The target is a bacterial antibiotic biosynthesis monooxygenase.

Target sequence: MIEAVSKLFAKEDKIEDLISVFKEMVEPTKKEKGYILYEMYQDKDNPSVLIVLEQWESKEDFDAHCSSEHFYRIVPQMLACMDKESEVNICHRVA

Starting binder sequence: LNVDAVPFRVKVGDKVVLVFLIHDLDTGEVRAAPFAKVRPPVGSGPPFVPESELSPEERAELEKIRREIVEFYLENGEPVTKPNYEPI

In silico complex, binder last:
Amino acid sequence: MIEAVSKLFAKEDKIEDLISVFKEMVEPTKKEKGYILYEMYQDKDNPSVLIVLEQWESKEDFDAHCSSEHFYRIVPQMLACMDKESEVNICHRVA
Amino acid sequence: LNVDAVPFRVKVGDKVVLVFLIHDLDTGEVRAAPFAKVRPPVGSGPPFVPESELSPEERAELEKIRREIVEFYLENGEPVTKPNYEPI
Repeated sequence: MIEAVSKLFAKEDKIEDLISVFKEMVEPTKKEKGYILYEMYQDKDNPSVLIVLEQWESKEDFDAHCSSEHFYRIVPQMLACMDKESEVNICHRVA
Repeated sequence: LNVDAVPFRVKVGDKVVLVFLIHDLDTGEVRAAPFAKVRPPVGSGPPFVPESELSPEERAELEKIRREIVEFYLENGEPVTKPNYEPI
């Protein structure tokens, strides 16, 4: 199982656009082999900070997601809404 | 969202970084944005690494390449190709 936590930093005037573009990623991602979880949360104190939680059955499934047609089409639209590089942690559950 | 994008494979030292050339068609902004996620290799090549894993020298080289990608696109209306950075 692969678990990933990503922190995204939206441009202040592009917060809703980032959320909308992420929603476009959700449906094709749910159809992928090994999909378990793919959700976005917004920080209540800082609305420009978005947190993405992902879970995949295997590393191969996660890698396939990162090489998919919808990944290459949609990720640049997300990047256009962000003001700096995201922070990504590959994790495993400990509690 | 009204965005054109071209993914690039960018070599810096022995590492490869995924960079998107992004043209926001509504604002006119053009930039070359590296992507932070760890990826498998495409084919038999090395995996993509995030910008945070680069040395200061490698980051400076990446910054130079990002500017060259943007400048070529603004001058020519199409993506550049060179041995150490090319469109995917």

All structures and mutation effects described here come from computation, and none has been measured in the laboratory.

What does V3D/D24L/V38F do to the starting minibinder, our first baseline? The modelled interaction gets much weaker, and the variant cannot be placed reliably on the target. In the baseline's strands, Val3 rests on target Ala80, Asp24 forms a salt bridge with target Lys14, and Val38 grazes target Phe62. A new charge at a nonpolar contact, a lost ion pair or added bulk could each be responsible.

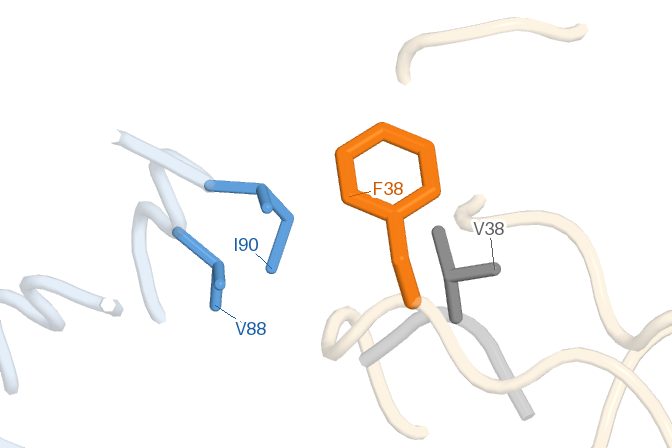
V38F near target Val88 and Ile90, with the old side chain gray, the new one orange and target residues blue. The close-ups each come from a single predicted structure, whose polar contacts are dashed; the text counts only contacts that most of the models share.

How does D24V fare alone? The predicted interaction hardly changes, so the baseline stays. This second-strand position gives up its salt bridge to target Lys14 for a light touch on target Ala80, and binder Ala36 loses contact with target Glu85. The salt bridge appears dispensable, at least when valine takes its place.

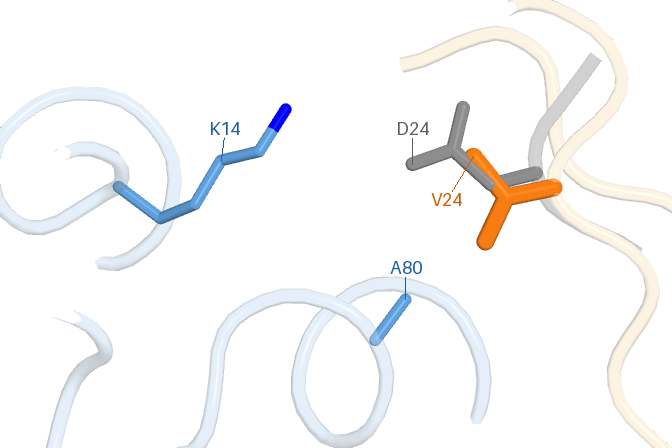
D24V beside target Lys14 and Ala80.

What happens with R31K, in the binder's third strand? The modelled interaction gets stronger, and this variant becomes the baseline. Like arginine, lysine hydrogen-bonds to the backbone of target Leu79 and Met82 while sitting near the like charge of target Lys11. Those unchanged contacts do not explain the gain. It may arise elsewhere: binder Val38 now meets target Cys66 and binder Arg66 pairs with target Glu85, although binder Ala36 leaves that glutamate.

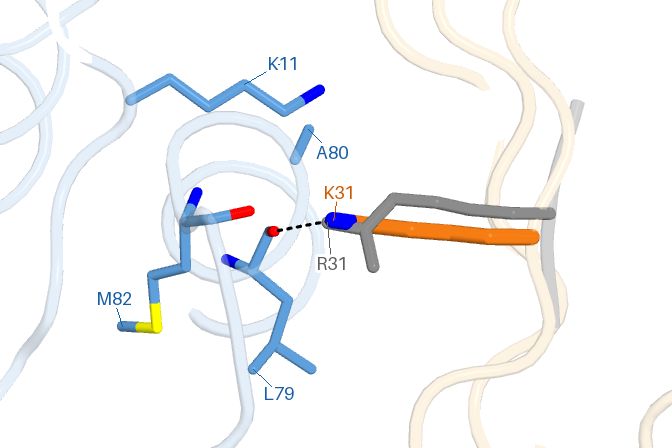
R31K with target Lys11, Leu79, Ala80 and Met82.

What is the effect of L1N/F20E/P40L? A far weaker modelled interaction results, with no dependable binding arrangement. In the baseline, Leu1 lies against target Asp17, Val21, Gln77 and Cys81, and the loop residue Pro40 brushes target Ser67. Binder Phe20, in the second strand, covers target Tyr72, Val75, Pro76 and Leu79. Burying a carboxylate on that largely nonpolar helical surface is probably costly, though F20E is not tested alone.

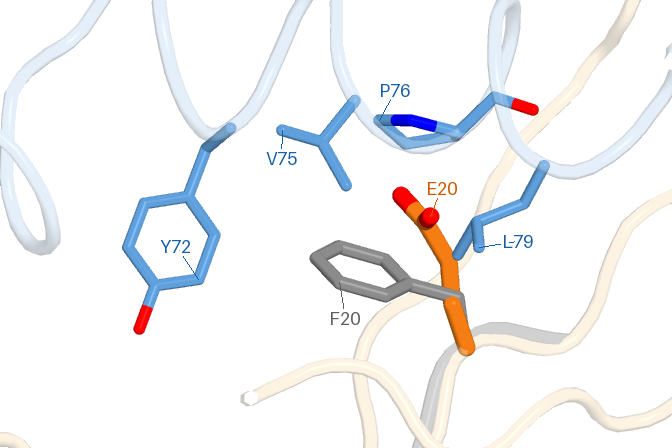
F20E, with the variant laid onto the earlier design's pose, beside target Tyr72, Val75, Pro76 and Leu79.

Does F35I make a difference? The computed interaction stays about as strong, and the mutation is not kept. Phe35, in the binder's third strand, sits against target Phe71 and Val75. Isoleucine only skims those two and Leu79, and binder Phe20 loses its contact with target Val75. A smaller hydrophobic side chain seems adequate here despite the looser fit.

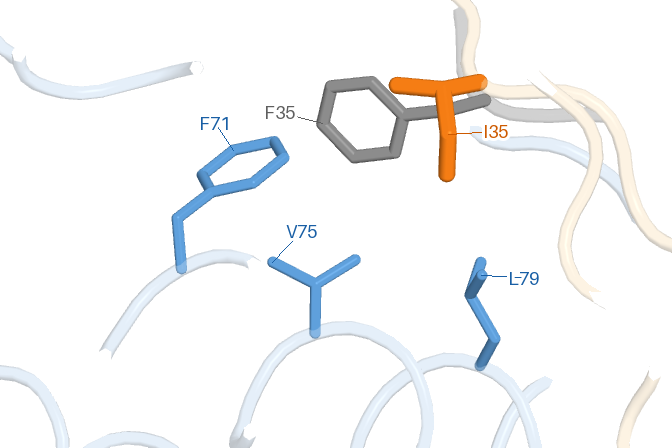
F35I facing target Phe71, Val75 and Leu79.

How does L1M/V3M/F35W compare? It weakens the modelled interaction greatly. At the binder's N-terminus, Met1 keeps target Gln77 and Cys81 and adds Ala80, but loses leucine's contacts with Asp17 and Val21. Binder Met3 presses on target Pro76 and Gln77, which valine only grazed, and binder Trp35 reaches target Leu79 as well as Phe71 and Val75. Larger side chains can thus add contacts without improving a design. The loss at position 1 is one possible cause.

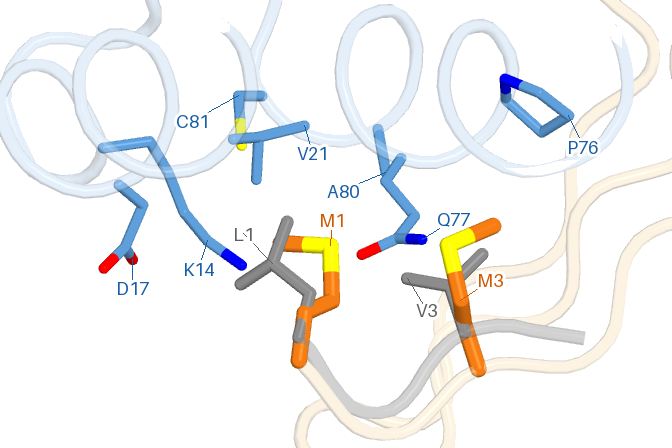
L1M and V3M with target Lys14, Asp17, Val21, Pro76, Gln77, Ala80 and Cys81.

What about P7M, in the binder's first strand? The predicted interaction gets weaker. Methionine contacts target Tyr72 just as proline does, but binder Leu18 and Phe20 both lose their hold on that ring. Compact proline may leave room for its neighbours to gather around the tyrosine, an arrangement that a longer side chain could disturb.

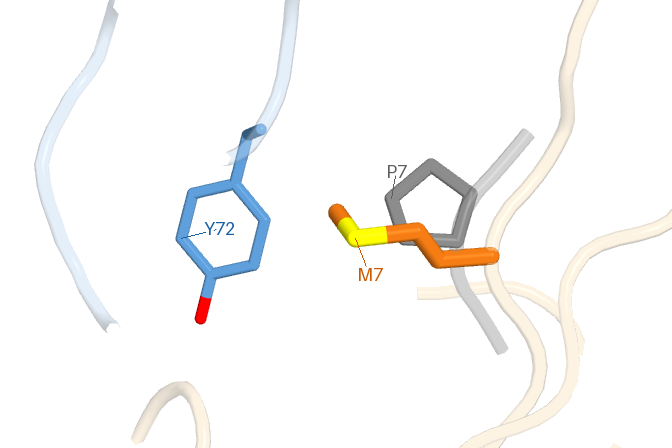
P7M next to target Tyr72.

Where does F20R/K37L/V38A lead? The modelled interaction is much weaker, and the binder's position becomes uncertain. Binder residue 20 again carries a charge where phenylalanine covered a nonpolar patch. In the third strand, the mutations remove Lys37, which pairs with target Glu54 and lies along Phe62 and Val88, and trim Val38, which touches target Cys66 and Phe71. Any of these changes could contribute.

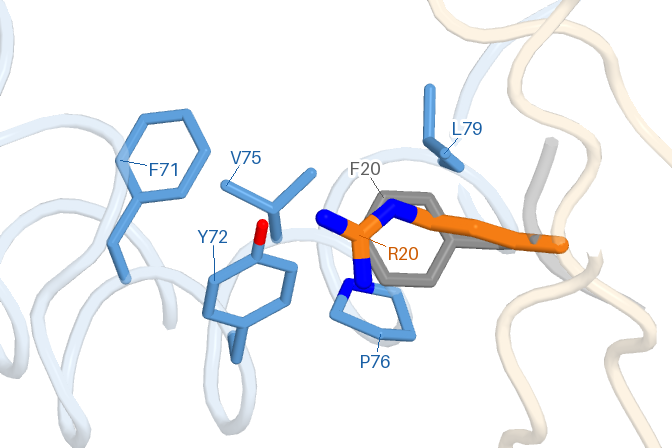
F20R with target Phe71, Tyr72, Val75, Pro76 and Leu79.

What comes of F20E/I22Y/K37R? The computed interaction weakens sharply, leaving no trustworthy model of the complex. Arginine preserves the positive charge at binder position 37, while tyrosine adds bulk where binder Ile22 fits against target Pro76, Leu79 and Ala80. Every variant with a charge at binder position 20 has fared this way, which suggests a need for a hydrophobic residue, though each carries other mutations too.

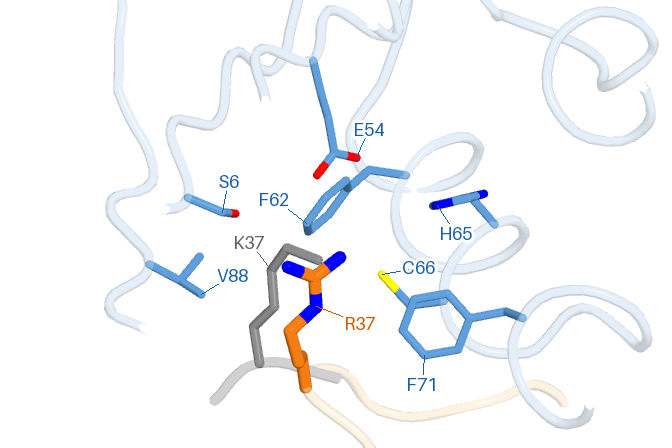
K37R among target Ser6, Glu54, Phe62, His65, Cys66, Phe71 and Val88.

What does D24L do by itself? It makes the modelled interaction weaker. Leucine trades the salt bridge with target Lys14 for packing against target Ala80. Binder Val3 gains target Gln77, but binder Leu1 loses target Val21, and binder Lys31 loses its hydrogen bond to target Met82. Since valine was tolerated on the earlier baseline, these side effects of a larger residue may matter more than the missing ion pair.

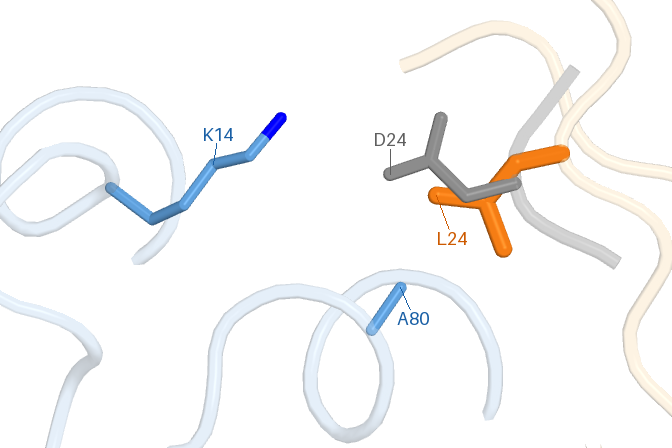
D24L beside target Lys14 and Ala80.

How does the binder respond to A33W/P41N/R66H? Its predicted interaction becomes far weaker. Third-strand Trp33 keeps alanine's contact with target Leu79 and adds Lys84. Binder loop residue 41 exchanges packing on target Ser67 for a hydrogen bond from its backbone to target Asp63. In the binder's helix, His66 lacks arginine's salt bridge to target Glu85, and binder Lys31 again loses its bond to target Met82. The polar losses may outweigh the additions.

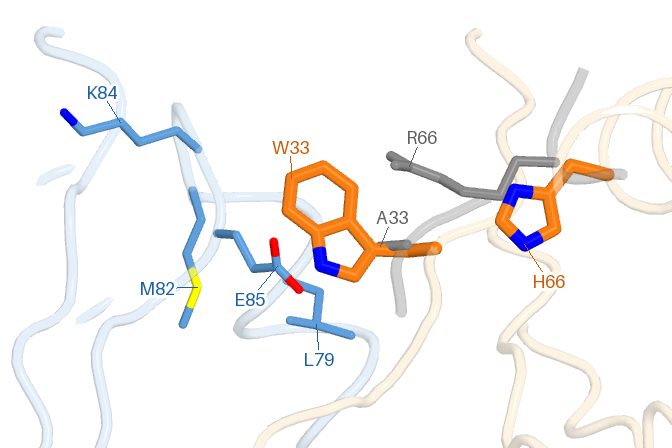
A33W and R66H with target Leu79, Met82, Lys84 and Glu85.

What follows from F35Y/K37M/R39Q, all in the binder's third strand? The modelled interaction strengthens, and all three join R31K in the baseline. Tyr35 adds target Leu79 to its contacts with Phe71 and Val75. Met37 stays against target Phe62 and Val88 without the salt bridge to Glu54. Where Arg39 only brushed target Lys59 and Asp63, Gln39 nestles against target Cys66, and its backbone hydrogen-bonds to that residue's backbone and to target Tyr72. Binder Val38 trades target Cys66 for Tyr72. The new hydrogen bonds plausibly help, but no single mutation can be credited.

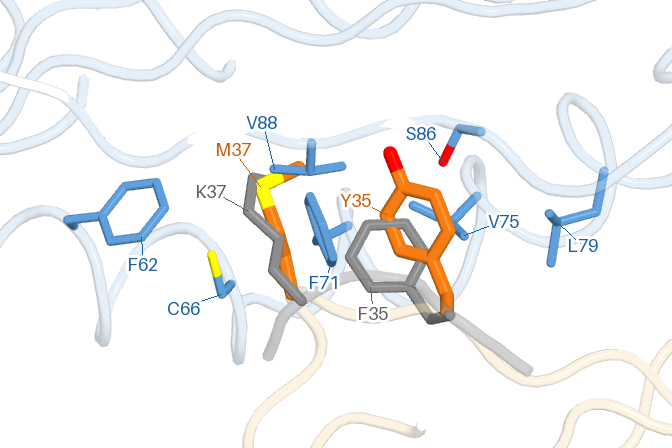
K37M and F35Y with target Phe62, Cys66, Phe71, Val75, Leu79, Ser86 and Val88.

How does M37V/P47A/E51L turn out? The computed interaction gets stronger, making this the baseline. The binder shifts on the target: its Val37 has no stable contact, and its fourth-strand Ala47 just reaches target Asp63. Loop residue Leu51 lies against target Glu85, where glutamate had put two negative charges close together. Binder Ala33, Phe48 and Pro50 gain target Leu79, Cys66 and Val88 respectively, while binder Val38 leaves target Phe71 and Tyr72 and binder Gln39 loses its backbone bond to Cys66. Relief of repulsion and the new packing are both plausible causes.

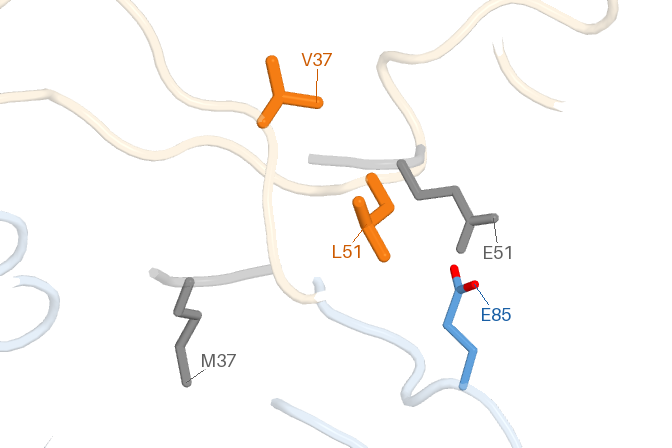
M37V and E51L, with the old binder laid onto the new pose and target Glu85 drawn.

What changes with P50V? The modelled interaction is weaker than the baseline's. In this binder loop, valine touches target Val88 and Ile90 as proline does, while binder Val3 gains target Ala80 and binder Phe48 gains target Phe62. The contacts do not account for the decline, though proline's rigid ring may help to shape the loop.

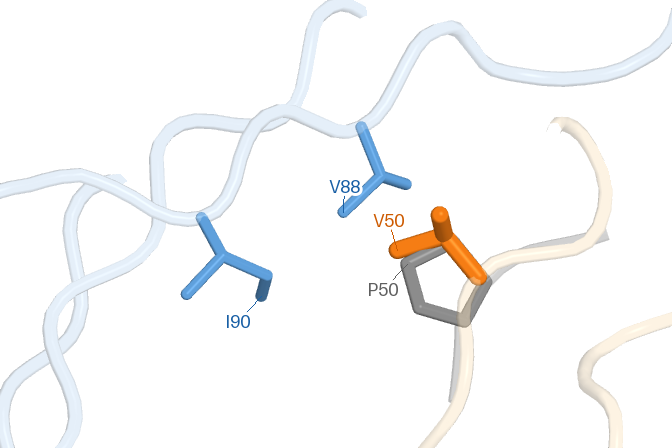
P50V against target Val88 and Ile90.

What is the result of L18M/D24N/V42L? The predicted interaction gets much weaker. Second-strand Met18 still meets target Tyr72, and binder loop residue 42 now reaches target Ser67 and Tyr72. Neutral Asn24 loses the salt bridge to target Lys14 and merely grazes Ala80. The binder shifts, with its Val3 and Val37 gaining contacts while its Ile22, Phe48 and Pro50 lose target Ala80, Cys66 and Val88 respectively. That widespread loss of packing may be the cost.

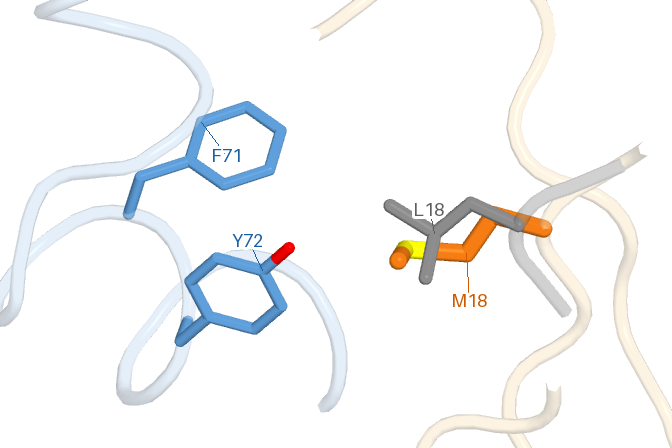
L18M near target Phe71 and Tyr72.

How does A47R affect the complex? A weaker modelled interaction follows. Binder Ala47 lightly touches target Asp63, but arginine finds no lasting partner despite its complementary charge. Binder Val37 picks up target Phe62 and Val88, and binder Gln39 picks up target Cys66. Meanwhile binder Phe48 leaves Cys66 and binder Pro50 leaves target Val88 and Ile90, which suggests that their packing is worth more than what replaces it.

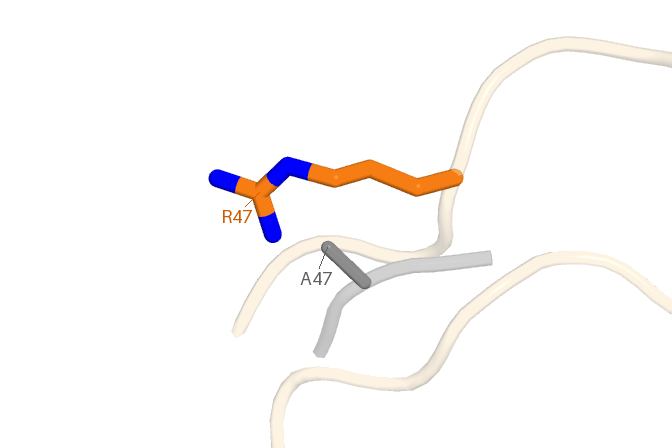
A47R, with the old binder laid onto the new pose and no target residue close enough to be drawn.

Does A5G matter? The computed interaction is essentially unchanged, and the baseline keeps alanine. Removing the methyl group in the binder's first strand loosens the contact with target Pro76, while binder Val3 settles onto target Gln77 and Ala80, perhaps compensating.

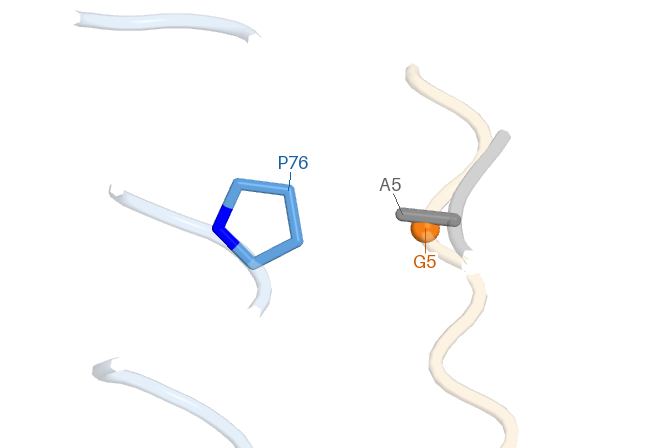
A5G beside target Pro76.

What does P46Y bring? The modelled interaction holds about level, so the mutation is left out. Proline and tyrosine alike only skim target Asp63 from this binder loop, and binder Val3 gains target Ala80. The position seems too peripheral for an aromatic ring to add much.

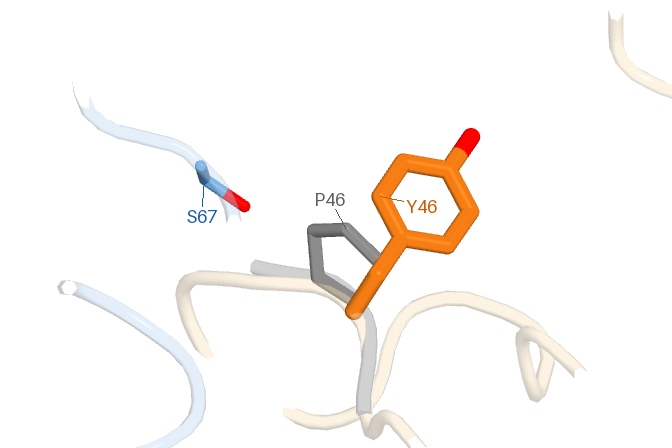
P46Y near target Ser67.

How does P7V/A47N/F48I perform? The predicted interaction weakens. Binder Val7 keeps target Tyr72, which binder Ile88 now also touches, and binder Asn47 hydrogen-bonds to target Lys59. Binder Ile48 retains target Cys66 and bonds through its backbone to target Lys59 and Asp63. These gains leave the result unexplained, although exposed hydrogen bonds compete with water and may not repay the replacement of Pro7 or Phe48.

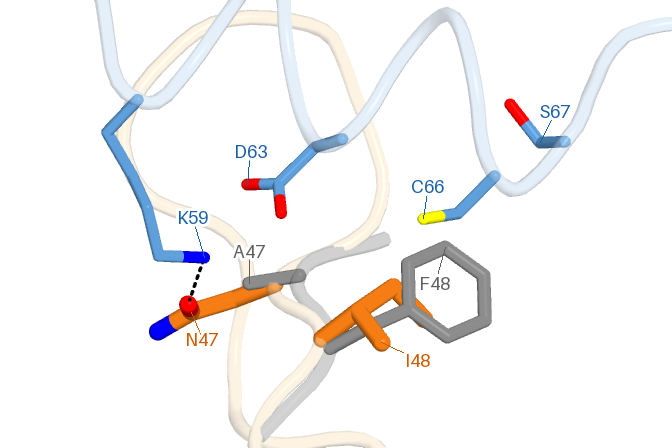
F48I and A47N with target Lys59, Asp63, Cys66 and Ser67.

The best design overall is the baseline carrying R31K/F35Y/K37V/R39Q/P47A/E51L. Its interface is confidently predicted, and its modelled interaction is far stronger than that of the starting binder.

Final binder sequence: LNVDAVPFRVKVGDKVVLVFLIHDLDTGEVKAAPYAVVQPPVGSGPAFVPLSELSPEERAELEKIRREIVEFYLENGEPVTKPNYEPI

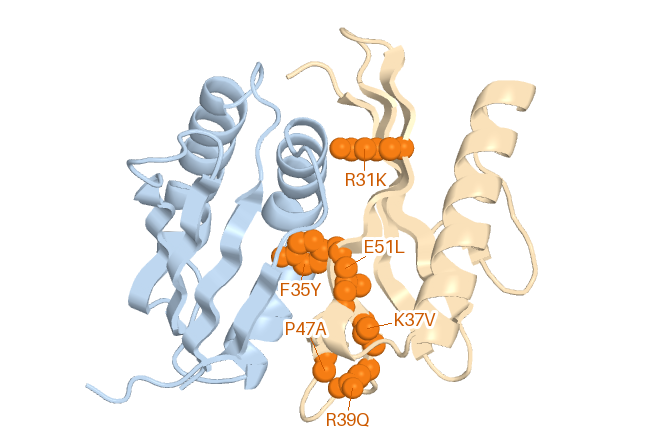
The whole final complex, with the target pale blue, the binder pale orange and the side chains that differ from the start as orange spheres.

The predictions favor a binder that lays a hydrophobic sheet face over the target's helical surface from Phe71 to Cys81. Binder Phe20 and Ile22 form the centre, with Pro7 and Leu18 at target Tyr72, Ala33 at target Leu79, and Leu1 reaching across to target Val21. Binder position 35 suits tyrosine, phenylalanine or isoleucine. A second patch puts binder Phe48 on target Cys66, Pro50 on target Val88 and Ile90, and uncharged Leu51 beside target Glu85.

Around the rim, the models prefer lysine to arginine at binder position 31, where it bonds to the backbone of target Leu79 and Met82. Binder Asp24, Glu29 and Arg59 pair with target Lys14, Lys11 and Glu85 respectively, though valine is tolerated at 24. Single mutations argue against methionine at binder position 7, leucine at 24, arginine at 47 and valine at 50. Combined mutations suggest, less directly, keeping charge away from position 20 and avoiding tryptophan at 33 and 35.